Q: The target is a DUF427 domain-containing protein from Kordiimonas: MPVKHNNETVNGPGYAKNPDHQVNCENVTIDIKVSAAGVLLSRAQNAILLTETGYSPQYYVPRSAINFDALKEISLSTYCPFKGQARYWAIKDDEEDTPVLWGYDDPYLEVKQLSACAAFYTDRVEFRVTE

The starting binder is a nanobody, numbered sequentially rather than by an antibody scheme: QVQLQESGGGLVQAGGSLRLSCAASGRTSILATMGWFRQAPGKEREFVAAIRLSTGITYDADSVKGRFAISRDNAKNTVYLQMNSLKPEDTAVYYCAAGAHPQSVRFEEAYEYWGQGTQVTVSS

Structure prediction before any mutation:
Amino acid sequence: MPVKHNNETVNGPGYAKNPDHQVNCENVTIDIKVSAAGVLLSRAQNAILLTETGYSPQYYVPRSAINFDALKEISLSTYCPFKGQARYWAIKDDEEDTPVLWGYDDPYLEVKQLSACAAFYTDRVEFRVTE
Amino acid sequence: QVQLQESGGGLVQAGGSLRLSCAASGRTSILATMGWFRQAPGKEREFVAAIRLSTGITYDADSVKGRFAISRDNAKNTVYLQMNSLKPEDTAVYYCAAGAHPQSVRFEEAYEYWGQGTQVTVSS
Repeated sequence: MPVKHNNETVNGPGYAKNPDHQVNCENVTIDIKVSAAGVLLSRAQNAILLTETGYSPQYYVPRSAINFDALKEISLSTYCPFKGQARYWAIKDDEEDTPVLWGYDDPYLEVKQLSACAAFYTDRVEFRVTE
Repeated sequence: QVQLQESGGGLVQAGGSLRLSCAASGRTSILATMGWFRQAPGKEREFVAAIRLSTGITYDADSVKGRFAISRDNAKNTVYLQMNSLKPEDTAVYYCAAGAHPQSVRFEEAYEYWGQGTQVTVSS
């Protein structure tokens, strides 16, 4: 069952201690192909390009473009005071449950569009971008 | 479950150097980032440095840029903090932290695993 979103009207609490922190979500038209060990994990024609103070840009891929049949949710959850609570996925047959994908089901208002997307560990998959 | 063990703290004169170590054990394959935070008496815990384990990309707090350097030895699941040109204001308990998320490395809330801390005291 899908998780009900409750943070879509709630600002991220991290800004109280970090008022100069900036997070920006930009919709981009871009060709993204993701695979691991010969299995296609995603093929997308658009993404959100997330930019954040002090970090390299990160693509978030629409969940509708992700091959979740090749993935499994793992027992891992982390918190970001600007985005919310993250959940994680690994390659289905990976006995070590090494995460390759994360997403925010109920992100804070500033990044509410992330709820429909997820991001890959680009160092753990074959991640190809063509403009 | 991940366990973190810090070592290398101690007493040093201003201008001196120390090298902190943090060894990770347990389910280390989930880790993406390791880093150091510090807490001086009566102050909030603050970010010092972090490293992305897969790439070696480092992040430093402005207060330590040019003086401290974080590095890694992935074969030993260990990160190091080389602290040079130490100042009395660097006196603090230094905590190793580790997390699964590849970004948000400067915020203590993003780290799931923490060491017990090691004291660094810099005398004037």

A: All structures and outcomes here are computational predictions for the interface, not measurements.

Q: Binder R27, in CDR1, hydrogen-bonds to the backbone of target D97. If the R27K variant were made, would it lose grip?

A: No, its predicted grip stays about the same. Lysine only grazes target E96 and D97, suggesting that the bond matters little. The starting design remains the parent sequence.

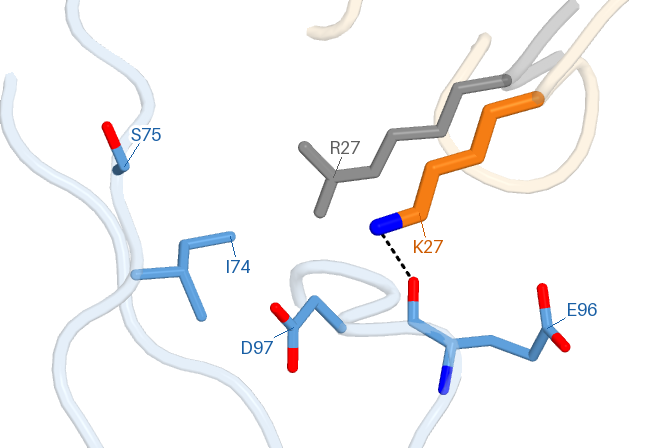
R27K near target E96 and D97, with the old side chain gray, the new one orange and target residues blue. Each close-up shows one of several predicted models, with close polar atoms joined by dashes; the text follows the consensus of the predictions, so the two can differ.

Q: Binder Q103, in CDR3, rests against target Y55 and hydrogen-bonds to the target's S56 backbone. Is Q103V worse at binding than the parent sequence?

A: Yes, it is predicted to be worse. Valine bonds to target Y55 through its backbone, but its short, nonpolar side chain probably cannot replace glutamine's polar reach.

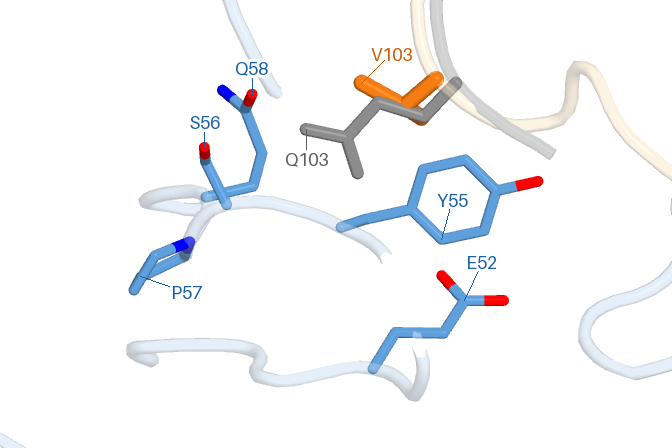
Q103V beside target Y55 and S56.

Q: Binder H101, in CDR3, contacts target Y88 and W102 and hydrogen-bonds to W102 and Y104. Hypothetically, would H101E make binding worse or better?

A: Worse, in the model. Glutamate hydrogen-bonds to target Y88 and Y104 but loses histidine's packing. A charge may be poorly suited to these aromatic strand residues.

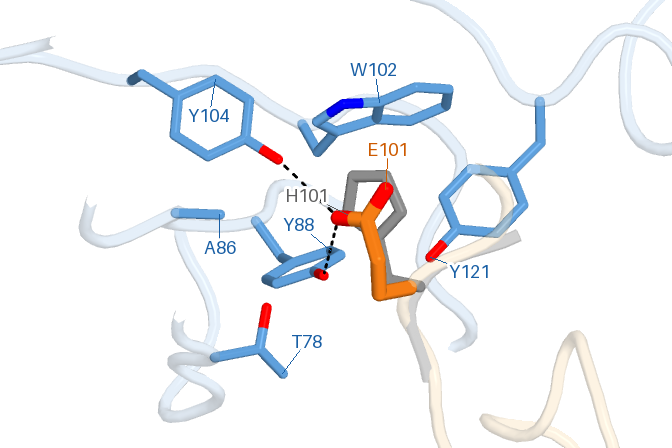
H101E among target Y88, W102 and Y104.

Q: Binder S29, in CDR1, only brushes target E96, T98 and R124. Where does S29Y stand relative to the parent sequence?

A: Level in predicted binding, so it is not kept. Tyrosine lies against target E96 and bonds to its backbone, while binder R27 loses its bond to target D97, perhaps an even trade.

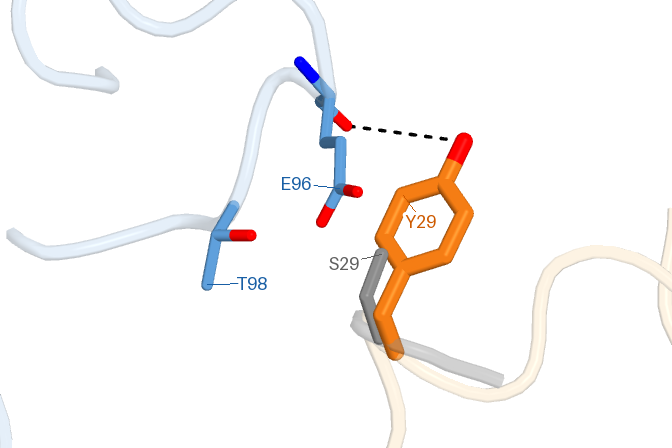
S29Y beside target E96 and T98.

Q: Binder E108, in CDR3, has no lasting contact with the target. Would E108D loosen the grip?

A: No, the modelled grip is much the same, as seems reasonable for shortening an unengaged side chain. E108 stays.

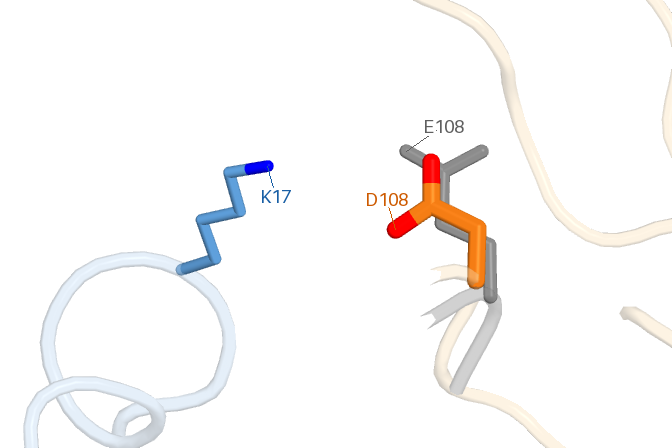
E108D with target K17.

Q: Binder H101 still sits among target Y88, W102 and Y104. Is H101T a worse binder than the parent sequence?

A: Yes, it is expected to be worse. Threonine scarcely reaches target Y88 and Y121, and is probably too short for this site.

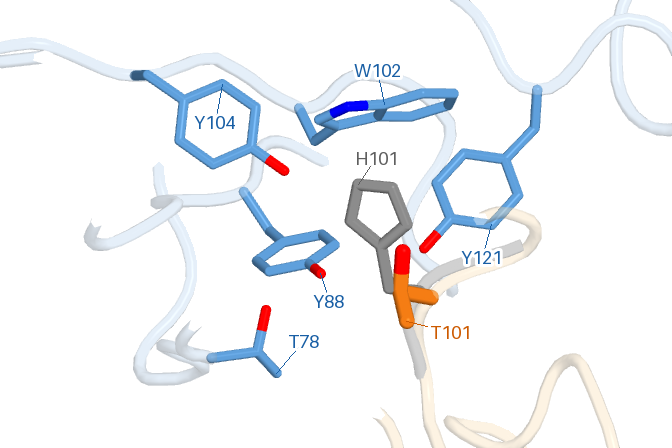
H101T with target Y88, W102 and Y121.

Q: Would H101Q, replacing that histidine in the same aromatic site, make binding worse or better?

A: Better, by prediction, and H101Q enters the parent sequence. Glutamine hydrogen-bonds to target Y88 and leans on target W102. It plausibly supplies the reach that threonine lacks without glutamate's charge.

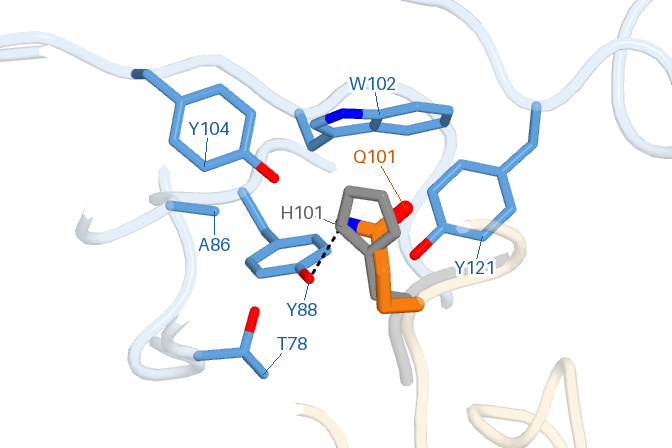
H101Q among target Y88, W102 and Y104.

Q: In CDR3, binder S104 hydrogen-bonds to target K83, and binder F107 nestles against target H21, Y55, P81 and F82. Where does S104N with F107V stand?

A: Behind the parent sequence in predicted binding. Asparagine keeps the bond and adds contact with target C80, but valine reaches only target P81 and F82. Losing the ring may be the cost, though this trial cannot separate the mutations.

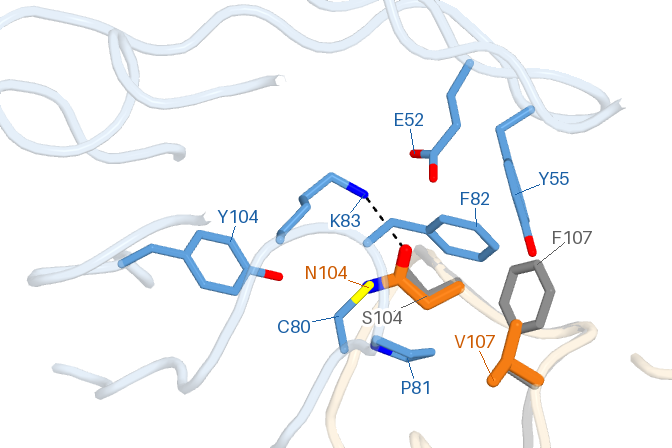
S104N and F107V near target C80, P81, F82 and K83.

Q: Binder S54, in CDR2, touches and hydrogen-bonds to target D123. Binder Q103 now meets target Q58, W102 and the S56 backbone. Would a variant with S54G and Q103E lose grip?

A: No, its predicted grip tightens, and both mutations carry forward. Glycine has little contact with target D123. Glutamate fits against target Q58, Y60 and W102, hydrogen-bonds to Y60 and forms a salt bridge with target K83. These gains may outweigh repulsion from nearby target E52, but neither mutation is tested alone.

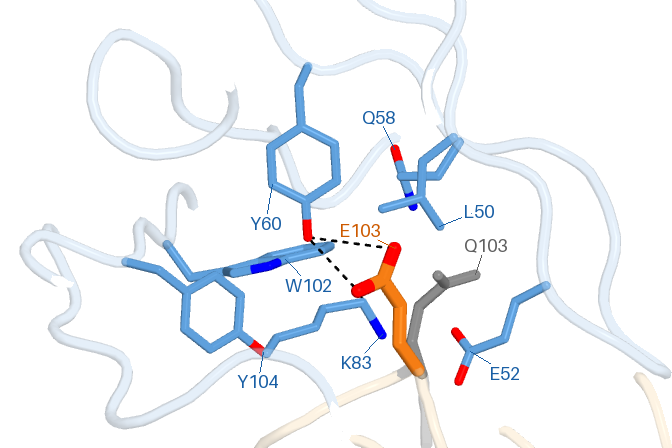
Q103E among target E52, Y60, K83 and W102.

Q: Binder S29 now hydrogen-bonds to the backbone of target E96. Is S29K worse at binding than the parent sequence?

A: No, they are computed to be comparable, and serine stays. Lysine trades the backbone bond for packing and a salt bridge with target E96, apparently without net benefit.

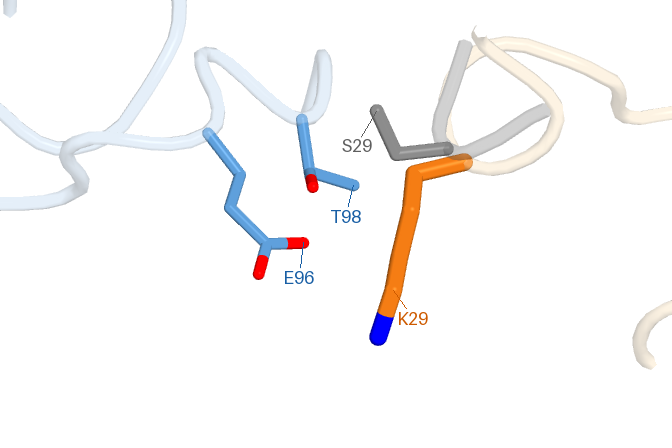
S29K near target E96 and T98.

Q: Binder P102, in CDR3, lies against target W102 and Y121. Would P102V make binding worse or better?

A: Better, the prediction says, so it joins the parent sequence. Valine touches the same two rings. Elsewhere, binder R52 gains a salt bridge with target D123, and binder Q101 shifts from target Y88 and W102 to T78 and the Y79 backbone. Removing proline's constraint may let the loop settle differently.

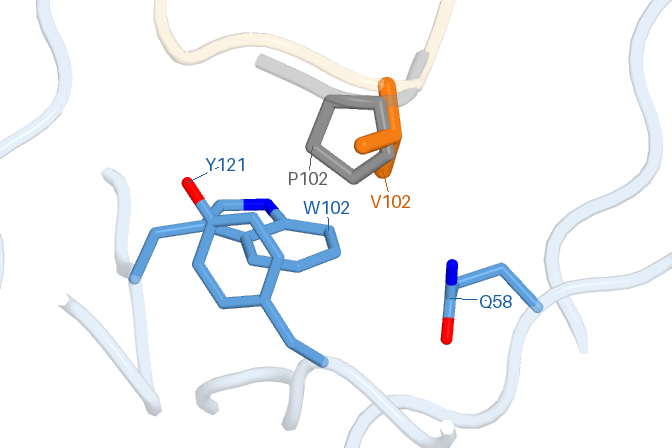
P102V against target W102 and Y121.

Q: Binder S29 bonds to target E96, while binder E103 engages target Y60, K83 and W102. Where does S29A with E103D stand?

A: Behind the parent sequence in modelled binding. Alanine still touches target E96, without the bond. Aspartate loses all three partners yet stays near the negative charge of target E52. The shorter acid is the likelier cause, although the mutations come together.

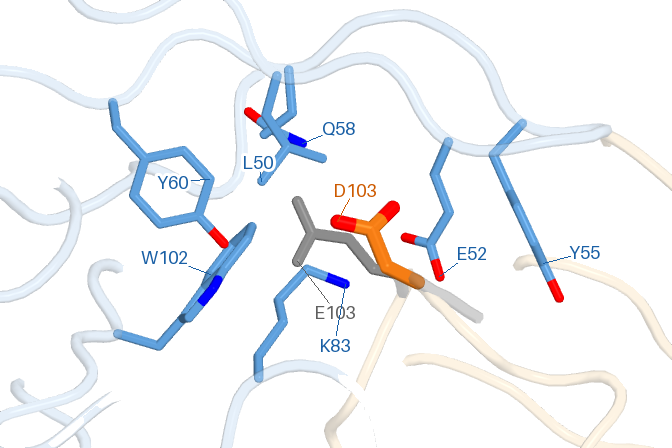
E103D with target E52, Y60 and K83.

Q: Binder S29 touches target E96 and bonds to its backbone. If S29N were made, would the grip loosen?

A: No, the expected grip is about the same, so serine remains. Asparagine keeps that bond and adds one to target T98, but two salt bridges disappear elsewhere, possibly cancelling the gain.

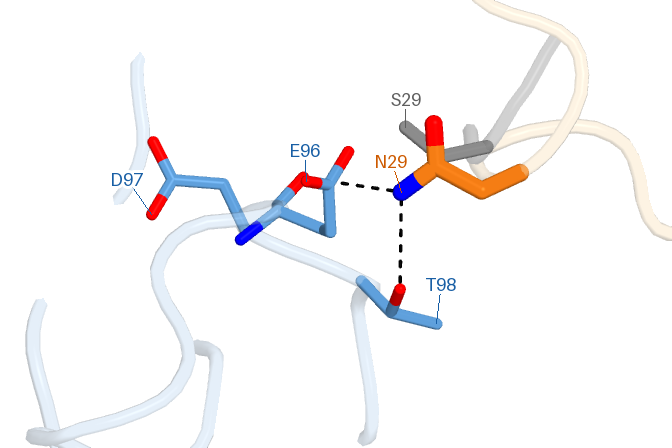
S29N beside target E96, D97 and T98.

Q: Binder G54 skims target D123, and binder E103 pairs with target Y60 and K83. Is reverting both, with G54S and E103Q, worse than the parent sequence?

A: Yes, predicted binding is worse. Serine regains its bond to target D123, while glutamine returns to target S56 and Q58, giving up Y60 and K83. This fits a role for the salt bridge, without isolating it.

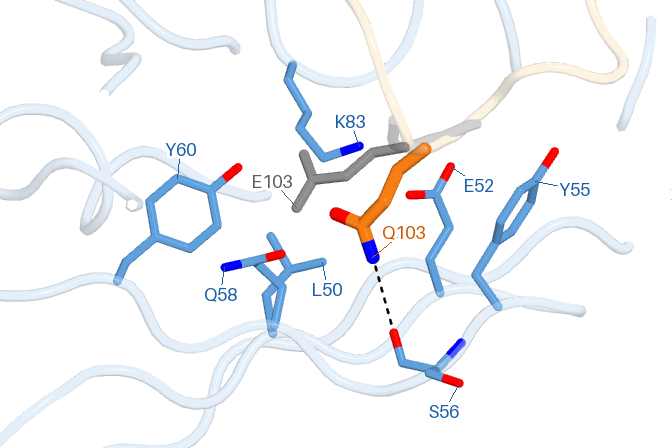
E103Q with target S56, Q58, Y60 and K83.

Q: Binder F107 now rests on target N18, H21 and F82. Hypothetically, would F107H make binding worse or better?

A: Neither, in the model, and phenylalanine stays. Histidine contacts target N18 and F82 and hydrogen-bonds to N18, suggesting that another flat ring can serve against these loops.

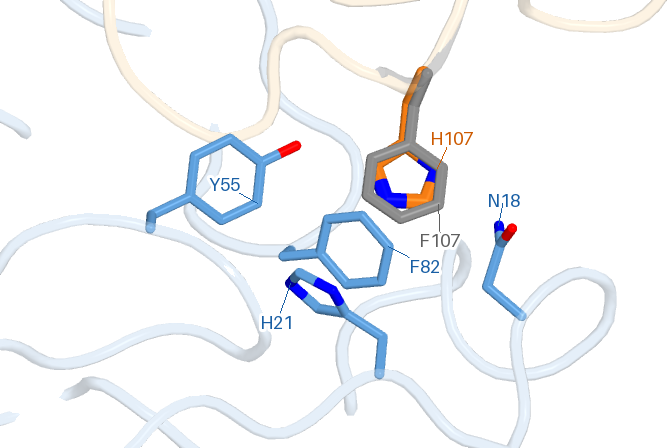
F107H near target N18, H21 and F82.

Q: Binder Y59, in CDR2, leans on target Y55. Where does Y59H stand relative to the parent sequence?

A: Level in computed binding, so it is not adopted. Histidine preserves the ring contact, which may suffice even though binder R106 loses contacts with target G54 and Y55.

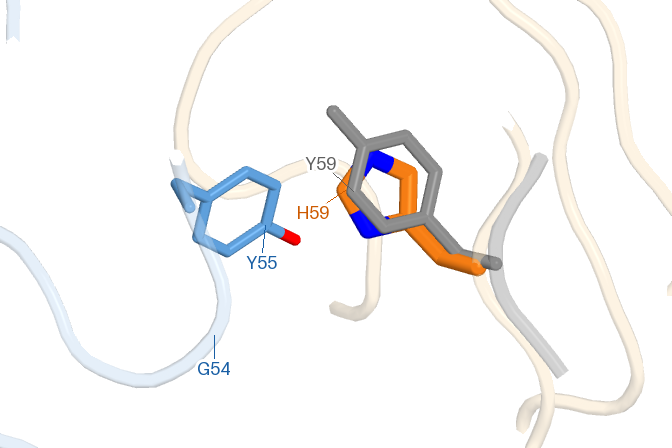
Y59H beside target G54 and Y55.

Q: Which design is best overall?

A: The one carrying S54G, H101Q, P102V and Q103E, which is predicted to bind far better than the start, with a confidently modelled interface: QVQLQESGGGLVQAGGSLRLSCAASGRTSILATMGWFRQAPGKEREFVAAIRLGTGITYDADSVKGRFAISRDNAKNTVYLQMNSLKPEDTAVYYCAAGAQVESVRFEEAYEYWGQGTQVTVSS

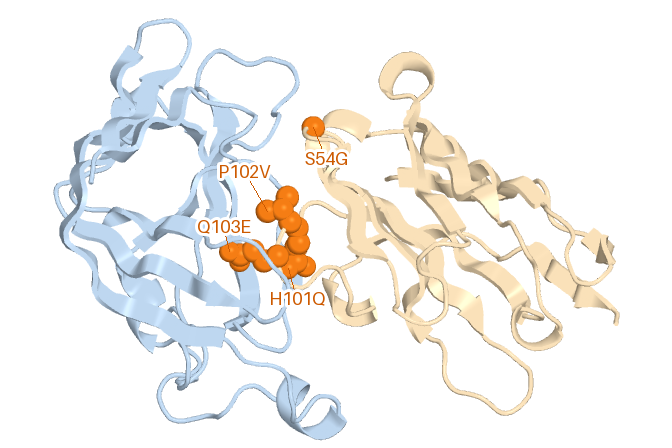
The final complex, with the target pale blue, the binder pale orange and side chains that differ from the start as orange spheres.

Q: What does this target want from a binder?

A: The predictions favor an interface carried by CDR3. At binder position 101 they prefer glutamine, which is long, polar and neutral. At 102 they prefer valine to proline against target W102 and Y121. At 103 they favor glutamate, long enough to reach target Y60 and K83, though its benefit is seen only alongside glycine at binder 54. Binder residues 104 to 106 hydrogen-bond to target E52, G54, Y55 and K83, and a ring at binder 107 appears to suit target F82.

The single mutations at binder 27, 29, 59 and 108 make little predicted difference. The predictions disfavor glutamate or threonine at 101 and valine at 103. On the weaker evidence of paired mutations, they also argue against aspartate or glutamine at 103 and valine at 107.